# Side-chain substitutions in a minibinder against a PadR family regulator

The binder covers a surface formed by two helices, neighboring strands and a loop of a PadR family transcriptional regulator from Eubacteriales. This surface mixes charged side chains with exposed tyrosines. All structures are predictions, and effects on binding are computed from their interfaces rather than measured.

Target sequence: MAEEIKEKKCACKGGNLDRFIQPIILLILAEEADTGYGVFKKMGEFSMFRESRPDATGVYRYLRIMEQRELLEQFESREAENKYKMKYRITKEGRECLANWKVTLTAYADAISELVGRMEEKEAKGYQL

Starting design, a 93-residue helical minibinder: MARKLSREELVKKYNKYYDPGLSFAEDAIKDIDLSADELLAKFRKHFENADGILDLILGNKENAIAFIGMLFSGMMEDEDVERFKEKLRKYLQ

Folding the sequences together gives this model.
């Protein structure tokens, strides 16, 4: 039965940021291996997630999928005597994927700048927005 | 009474049963104040179809504390993990 009647989040108000989750996870883990909770907390430091932050459960599911795709791997980290944590670290494949994301995101940034520029041109010619 | 598992064996069980382990941990973190018996009831429910792991893990208190601690590690604050582990220690005495 449906829980499909959920309030839709309008993309025009900054929703629908799921496409950036994977490259942000890769970026975080390229700097330092961390737990899923640690990744979740560090994602909150990105301004784009200030108002549309994925919940912790969503982040854990993304991490699992990325591990299954071999972009990440899990390992047990020994923090101290008898203190252990399961952490994620980026793989070679994950680093290659991150490098590709930099190219893709650069192209997105250029395309977004063009779109905004076209909107500004229409306003300058008297189009009301 | 089940034998005590090594760290390597616990990690292998964690990896083998990752999906039910994640489901259990996600369910449990919704209520950080769960009692030990409620926590174990949730563990049994999520692992009920997992081929004898219940006997292996719950048949030795050290396995239970270590494995459930491993499932919670990295999904909540360290202090909350230790609180759950201490609740289990007292209950499984």

Each round modifies the best design so far, called the template. Residues belong to the binder unless marked as the target's.

## Round 1: position 23

Aspartate in place of Ser23 alters a helix 1 site with no steady target contact. Predicted affinity is essentially unchanged, and the template stays. Asp23 forms a salt bridge with target Arg61, and Leu22 now rests against target Tyr60. The cost of stripping water from the charges may offset their attraction.

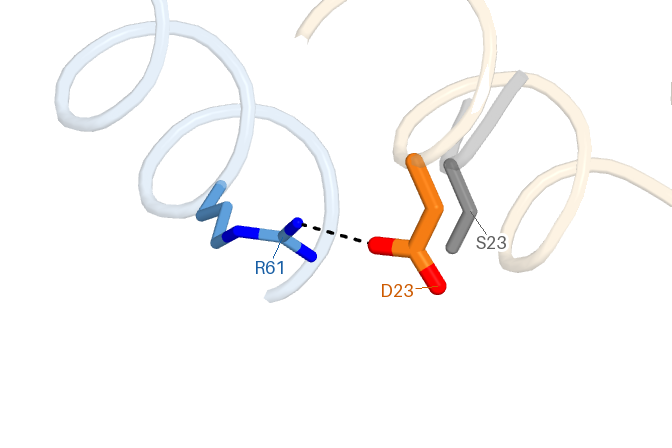
Aspartate in place of Ser23 beside target Arg61, with the old side chain gray, the new one orange and the target blue. Each close-up shows one of several predicted models, with close polar atoms joined by dashes; only those that persist from model to model count as bonds in the text.

## Round 2: position 7

Methionine in place of Arg7 removes a helix 1 residue that pairs with target Glu76 and lies against target Tyr84. Relative to the template, this is predicted to disfavor complex formation, and it is dropped. Met7 still meets the tyrosine, but the salt bridge is gone, as is the hydrogen bond from Tyr14 to target Gln74. Nonpolar contact alone seems insufficient here.

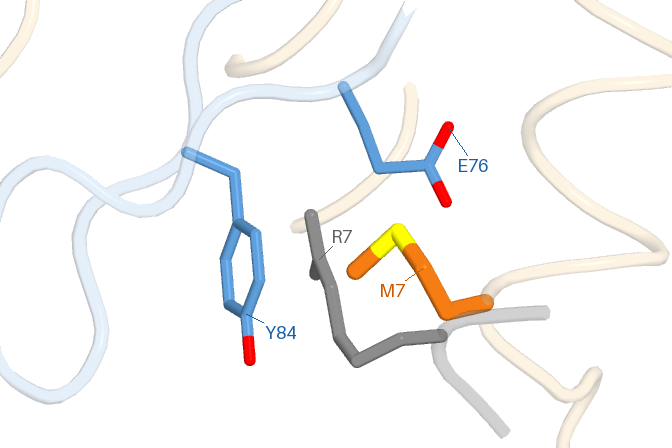
Methionine in place of Arg7, with target Glu76 and Tyr84.

## Round 3: positions 18, 23, 46 and 69

The substitutions are glutamate in place of Tyr18, aspartate of Ser23, glycine of His46 and alanine of Gly69. Only Tyr18 has steady contacts, leaning on target Arg64 and hydrogen bonding to target Tyr88. The variant is a much weaker predicted binder and is discarded. It has no reliable docking arrangement, so the cause is unresolved, although Asp23 alone is tolerated.

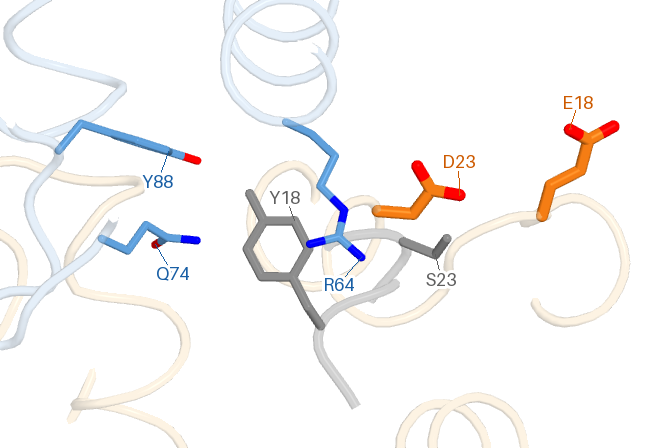
Glutamate at 18 and aspartate at 23, overlaid on the template's pose with target Arg64, Gln74 and Tyr88.

## Round 4: positions 11, 18, 75 and 78

This round puts isoleucine in place of Val11, phenylalanine of Tyr18, threonine of Met75 and phenylalanine of Asp78. The old residues touch, respectively, target Glu76, Arg64 and Tyr88, Tyr60, and Lys83 and Lys85. The modelled interface binds far worse, and the template stands. The binder's placement becomes uncertain. Losing the Asp78 salt bridges may contribute, but no substitution is isolated.

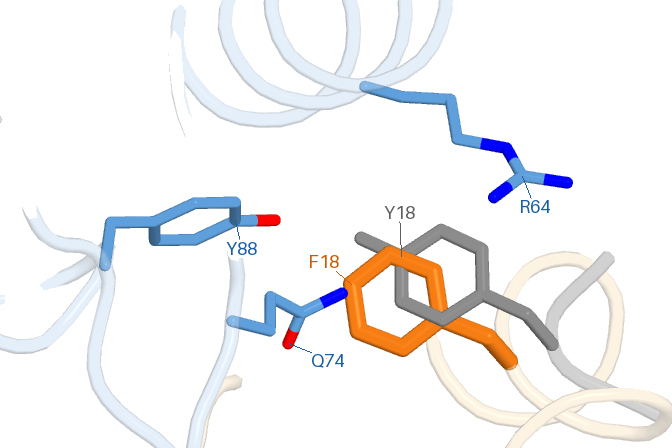
Phenylalanine in place of Tyr18, overlaid on the template's pose with target Arg64, Gln74 and Tyr88.

## Round 5: positions 18, 56, 77 and 85

The variant has alanine in place of Tyr18, glutamate of Leu56, proline of Glu77 and methionine of Lys85. Tyr18 meets target Arg64 and Tyr88, while Glu77, in a loop, bonds to target Tyr37 and Lys41. The other two lack steady contacts. Predicted affinity improves, and the variant becomes the template.

Ala18 still touches target Arg64 and Pro77 sits on target Tyr37, so the lost polar bonds appear dispensable. Proline may stiffen the loop, but the gain belongs to the set.

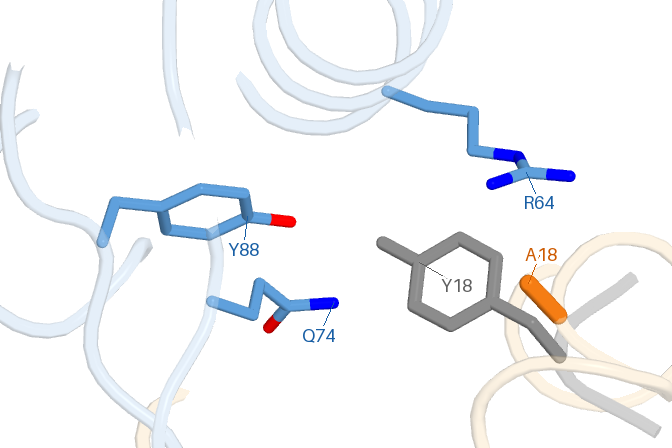
Alanine in place of Tyr18, with target Arg64, Gln74 and Tyr88.

## Round 6: position 77

Isoleucine in place of Pro77 changes the loop residue resting on target Tyr37. The prediction strongly disfavors complex formation, so proline stays. Ile77 reaches the same ring, while contacts elsewhere rearrange and Tyr14 no longer lies against target Gln74. Proline's backbone constraint may matter more than hydrophobic bulk.

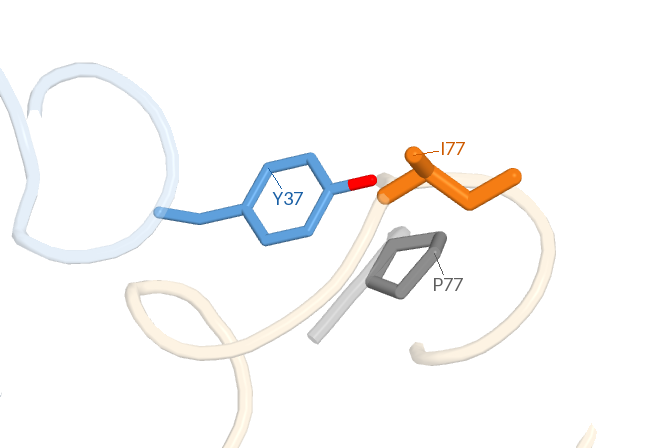
Isoleucine in place of Pro77, with target Tyr37.

## Round 7: positions 14, 15, 70 and 77

Here tryptophan stands in place of Tyr14, tyrosine of Asn15, leucine of Met70 and arginine of Pro77. Tyr14 hydrogen bonds to target Gln74, which Asn15 grazes. Tyr14 and Met70 cover target Met86, and Pro77 meets target Tyr37. The variant is a weaker predicted binder and is set aside.

Trp14 loses the hydrogen bond, Tyr15 gains one to the backbone of target Gln74, and Leu70 spreads onto target Tyr84 and Lys85. The added contact may fail to repay the loss of proline.

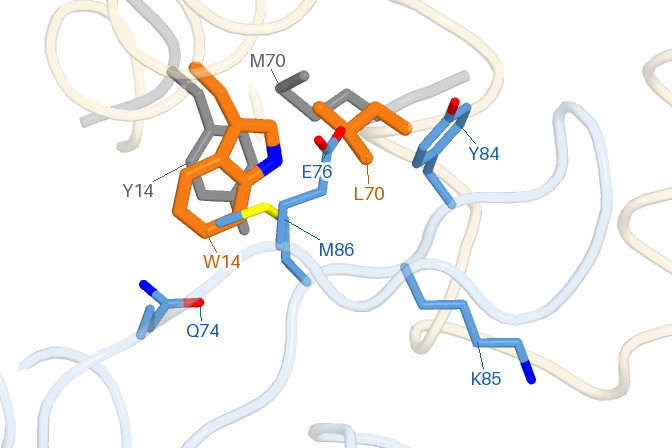
Leucine at 70 and tryptophan at 14, with target Gln74, Glu76, Tyr84, Lys85 and Met86.

## Round 8: positions 14, 70, 74 and 77

This round places methionine at Tyr14, aspartate at Met70, serine at Gly74 and tyrosine at Pro77. The first two originals cover target Met86, Gly74 pairs backbone to backbone with target Gly36 and Tyr37, and Pro77 rests on that tyrosine. The computed interface binds far worse, leaving the template in place. No dependable complex emerges. A charge beside target Met86 and a distorted loop are both plausible causes.

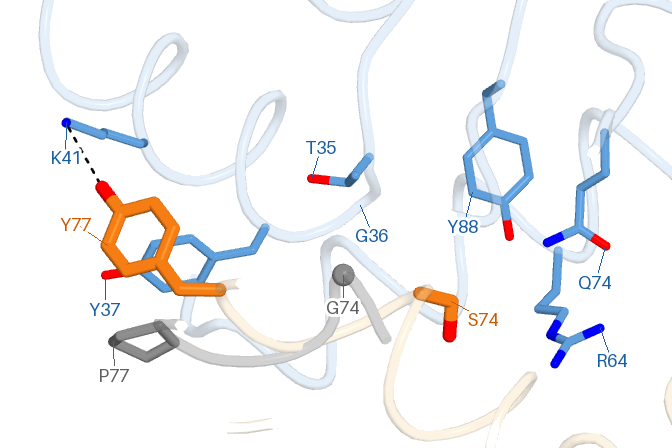
Serine at 74 and tyrosine at 77, with target Thr35, Gly36, Tyr37, Lys41, Arg64, Gln74 and Tyr88.

## Round 9: positions 22, 73, 74 and 77

The substitutions are isoleucine in place of Leu22, alanine of Ser73, methionine of Gly74 and glutamate of Pro77. Leu22 spans target Tyr60, Arg61 and Arg64, Ser73 meets target Lys85, and the other two hold target Gly36 and Tyr37. Predicted affinity is reduced, and none is kept.

Glu77 regains a salt bridge with target Lys41, but Ile22 leaves both arginines. Backbone bonds from position 74 to target Gly36 and from Met75 to target Tyr60 disappear, suggesting a less well seated loop.

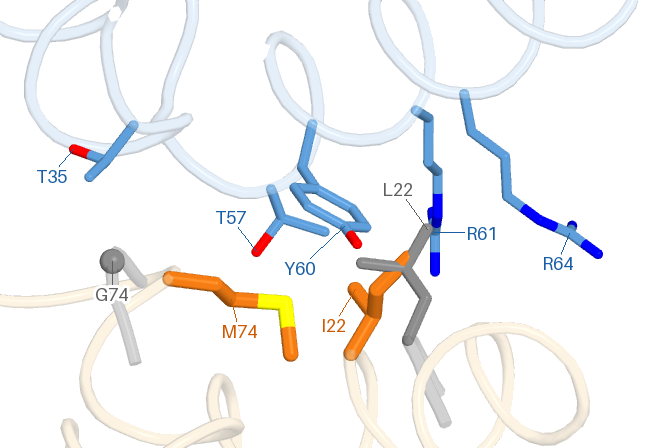
Methionine at 74 and isoleucine at 22, with target Thr35, Thr57, Tyr60, Arg61 and Arg64.

## Round 10: positions 7, 19 and 70

Proline in place of Arg7, asparagine of Asp19 and tyrosine of Met70 alter the partners of target Glu76, Arg64 and Met86, respectively. Complex formation is strongly disfavored in the model, and the variant is dropped. The binder shifts: Pro7 only brushes target Glu76, Asn19 offers just a hydrogen bond, and Tyr70 extends to target Glu76 and Tyr84. Losing two salt bridges probably contributes.

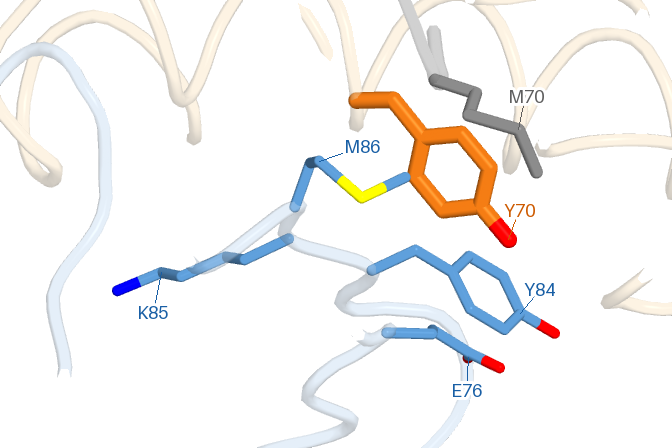
Tyrosine in place of Met70, with target Glu76, Tyr84, Lys85 and Met86.

## Round 11: positions 7, 11, 26 and 78

The variant carries glutamine in place of Arg7, threonine of Val11, tyrosine of Glu26 and glutamate of Asp78. The first two originals contact target Glu76, Glu26 touches target Thr57, and Asp78 pairs with target Lys85. It is expected to bind far more weakly and is not retained. Its docking is undetermined, though removing the Arg7 charge is again a plausible factor.

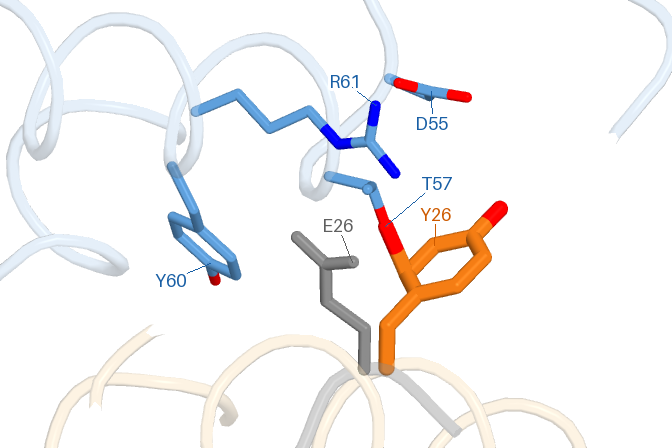
Tyrosine in place of Glu26, with target Asp55, Thr57, Tyr60 and Arg61.

## Round 12: position 34

Methionine in place of Leu34 changes a loop residue without a steady target partner. The predicted interface binds better, making this the template. Met34 also stays clear of the target, so contacts do not explain the gain.

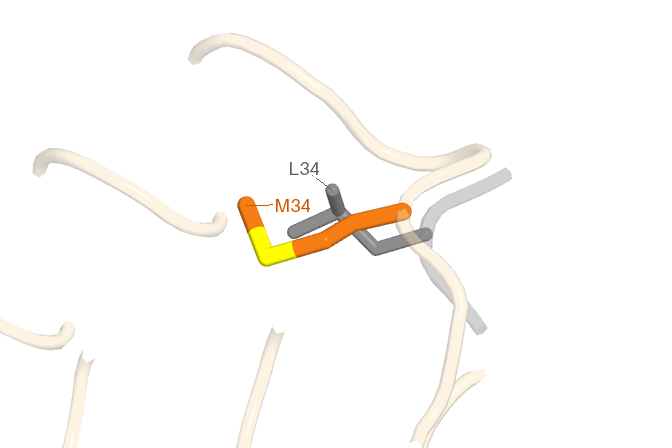
Methionine in place of Leu34, with no target residue near enough to draw.

## Round 13: position 7

Tyrosine in place of Arg7 alters the contact with target Glu76 and Tyr84. Predicted affinity falls sharply, and arginine stays. Tyr7 touches both residues but forms no salt bridge, while Val11 loses target Met86 and Tyr14 loses its hydrogen bond. As with methionine, the missing positive charge is the likely cause.

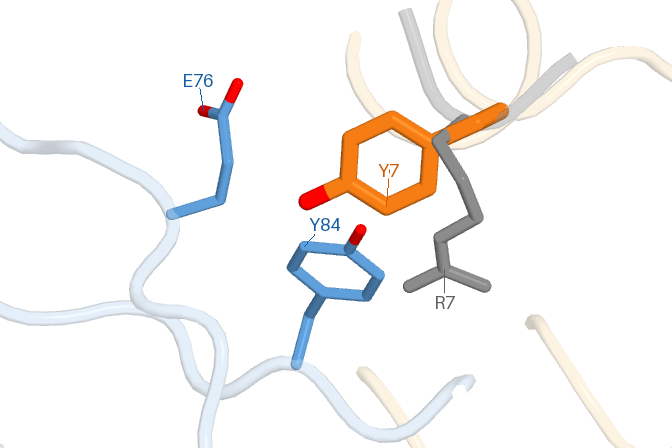
Tyrosine in place of Arg7, with target Glu76 and Tyr84.

## Round 14: positions 14, 15, 22 and 26

Helix 1 receives histidine in place of Tyr14, prolines in place of Asn15 and Leu22, and tyrosine in place of Glu26. The first two originals border target Gln74 and Met86. Leu22 covers target Tyr60 and Arg61, and Glu26 pairs with that arginine. The model strongly disfavors complex formation, so the template holds. No trustworthy pose results, perhaps because prolines interrupt the helix's backbone hydrogen bonds.

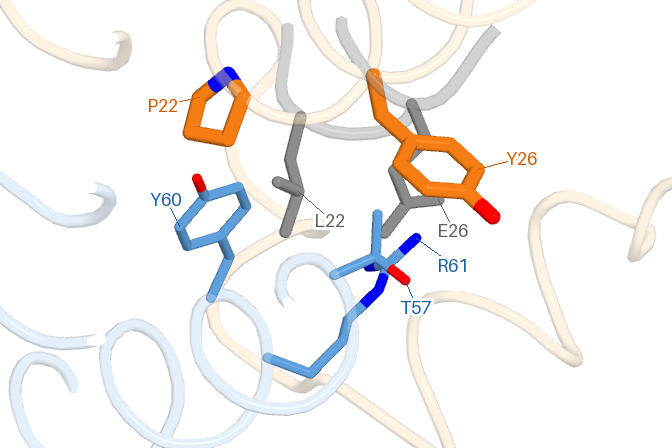
Proline at 22 and tyrosine at 26, overlaid on the template's pose with target Thr57, Tyr60 and Arg61.

## Round 15: positions 23, 25 and 53

This round has aspartate in place of Ser23, leucine of Ala25 and leucine of Ile53. Ser23 skims target Arg61, and the others lack steady contacts. The variant is a stronger predicted binder and becomes the template.

Asp23 pairs with target Arg61, Leu25 covers target Tyr60, and Leu53 stays off the interface. Leu22 gains target Arg64, and Gly74 trades its bond to target Gly36 for one to target Thr35. Asp23 alone is neutral in round 1, so Leu25 may contribute, but it is not tested separately.

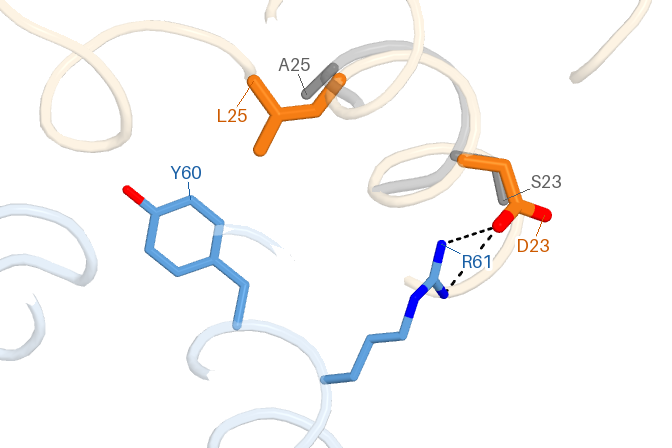
Aspartate at 23 and leucine at 25, with target Tyr60 and Arg61.

## Round 16: position 75

Leucine in place of Met75 changes a loop residue whose side chain and backbone both engage target Tyr60. The modelled interface binds worse, and methionine stays. Leu75 keeps both interactions and adds target Gly36, but Val11 loses its contacts and Glu26 approaches the like-charged target Asp55. The branched side chain may nudge the binder out of alignment.

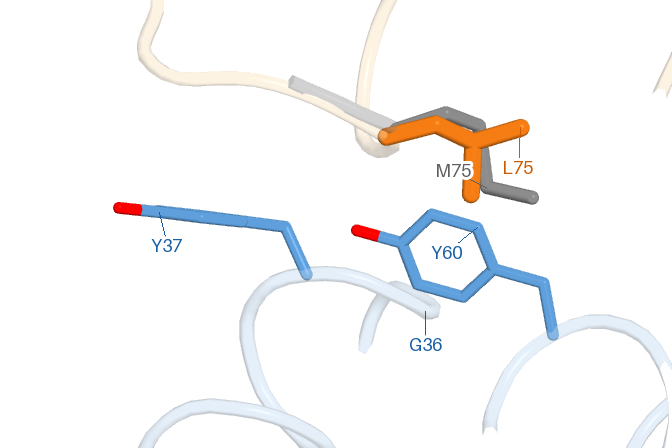
Leucine in place of Met75, with target Gly36, Tyr37 and Tyr60.

## Round 17: position 72

Leucine in place of Phe72 alters a helix 4 site with no steady target contact. Predicted affinity is about the same, and the template is kept. Leu72 also lacks a target partner. Ile29 gains target Tyr60 while Ser73 loses its bond to the backbone of target Tyr84, changes that may cancel.

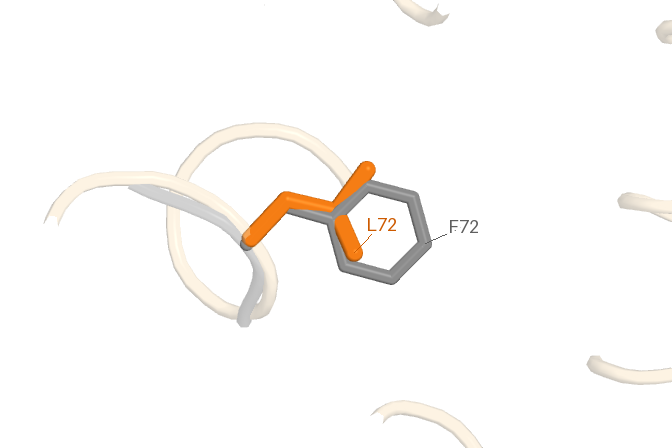
Leucine in place of Phe72, with no target residue near enough to draw.

## What the predictions favor

The best design comes from round 15 and carries Ala18, Asp23, Leu25, Met34, Leu53, Glu56, Pro77 and Met85. Its interface is modelled with confidence, and its predicted binding far exceeds that of the starting design.

Final sequence: MARKLSREELVKKYNKYADPGLDFLEDAIKDIDMSADELLAKFRKHFENADGLLDEILGNKENAIAFIGMLFSGMMPDEDVERFMEKLRKYLQ

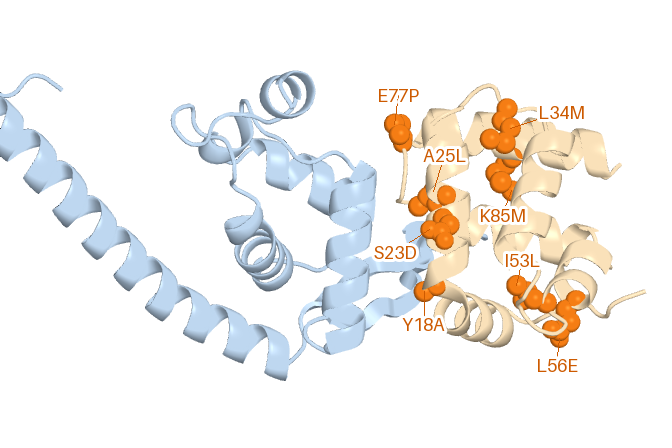
The final complex, with the target pale blue, the binder pale orange and side chains that differ from the start as orange spheres.

Along helix 1, the predictions favor arginine at 7 against target Glu76, and acids at 19, 23 and 26 facing target Arg64 and Arg61. Nonpolar contact comes from Leu22 and Leu25 on target Tyr60, and from Val11, Tyr14 and helix 4's Met70 around target Met86. Alanine suffices at 18.

In the loop, they favor glycine at 74 for backbone bonds to target Thr35 and Tyr37, methionine at 75 on target Tyr60, and proline at 77 on target Tyr37. Ser73 and Asp78 flank these, bonding to target Tyr84 and Lys85.

Single substitutions argue against uncharged residues at 7, leucine at 75 and isoleucine at 77. Prolines within helix 1 and side chains at 74 also look unfavorable, though only in combinations. Added contacts alone do not ensure better predicted binding.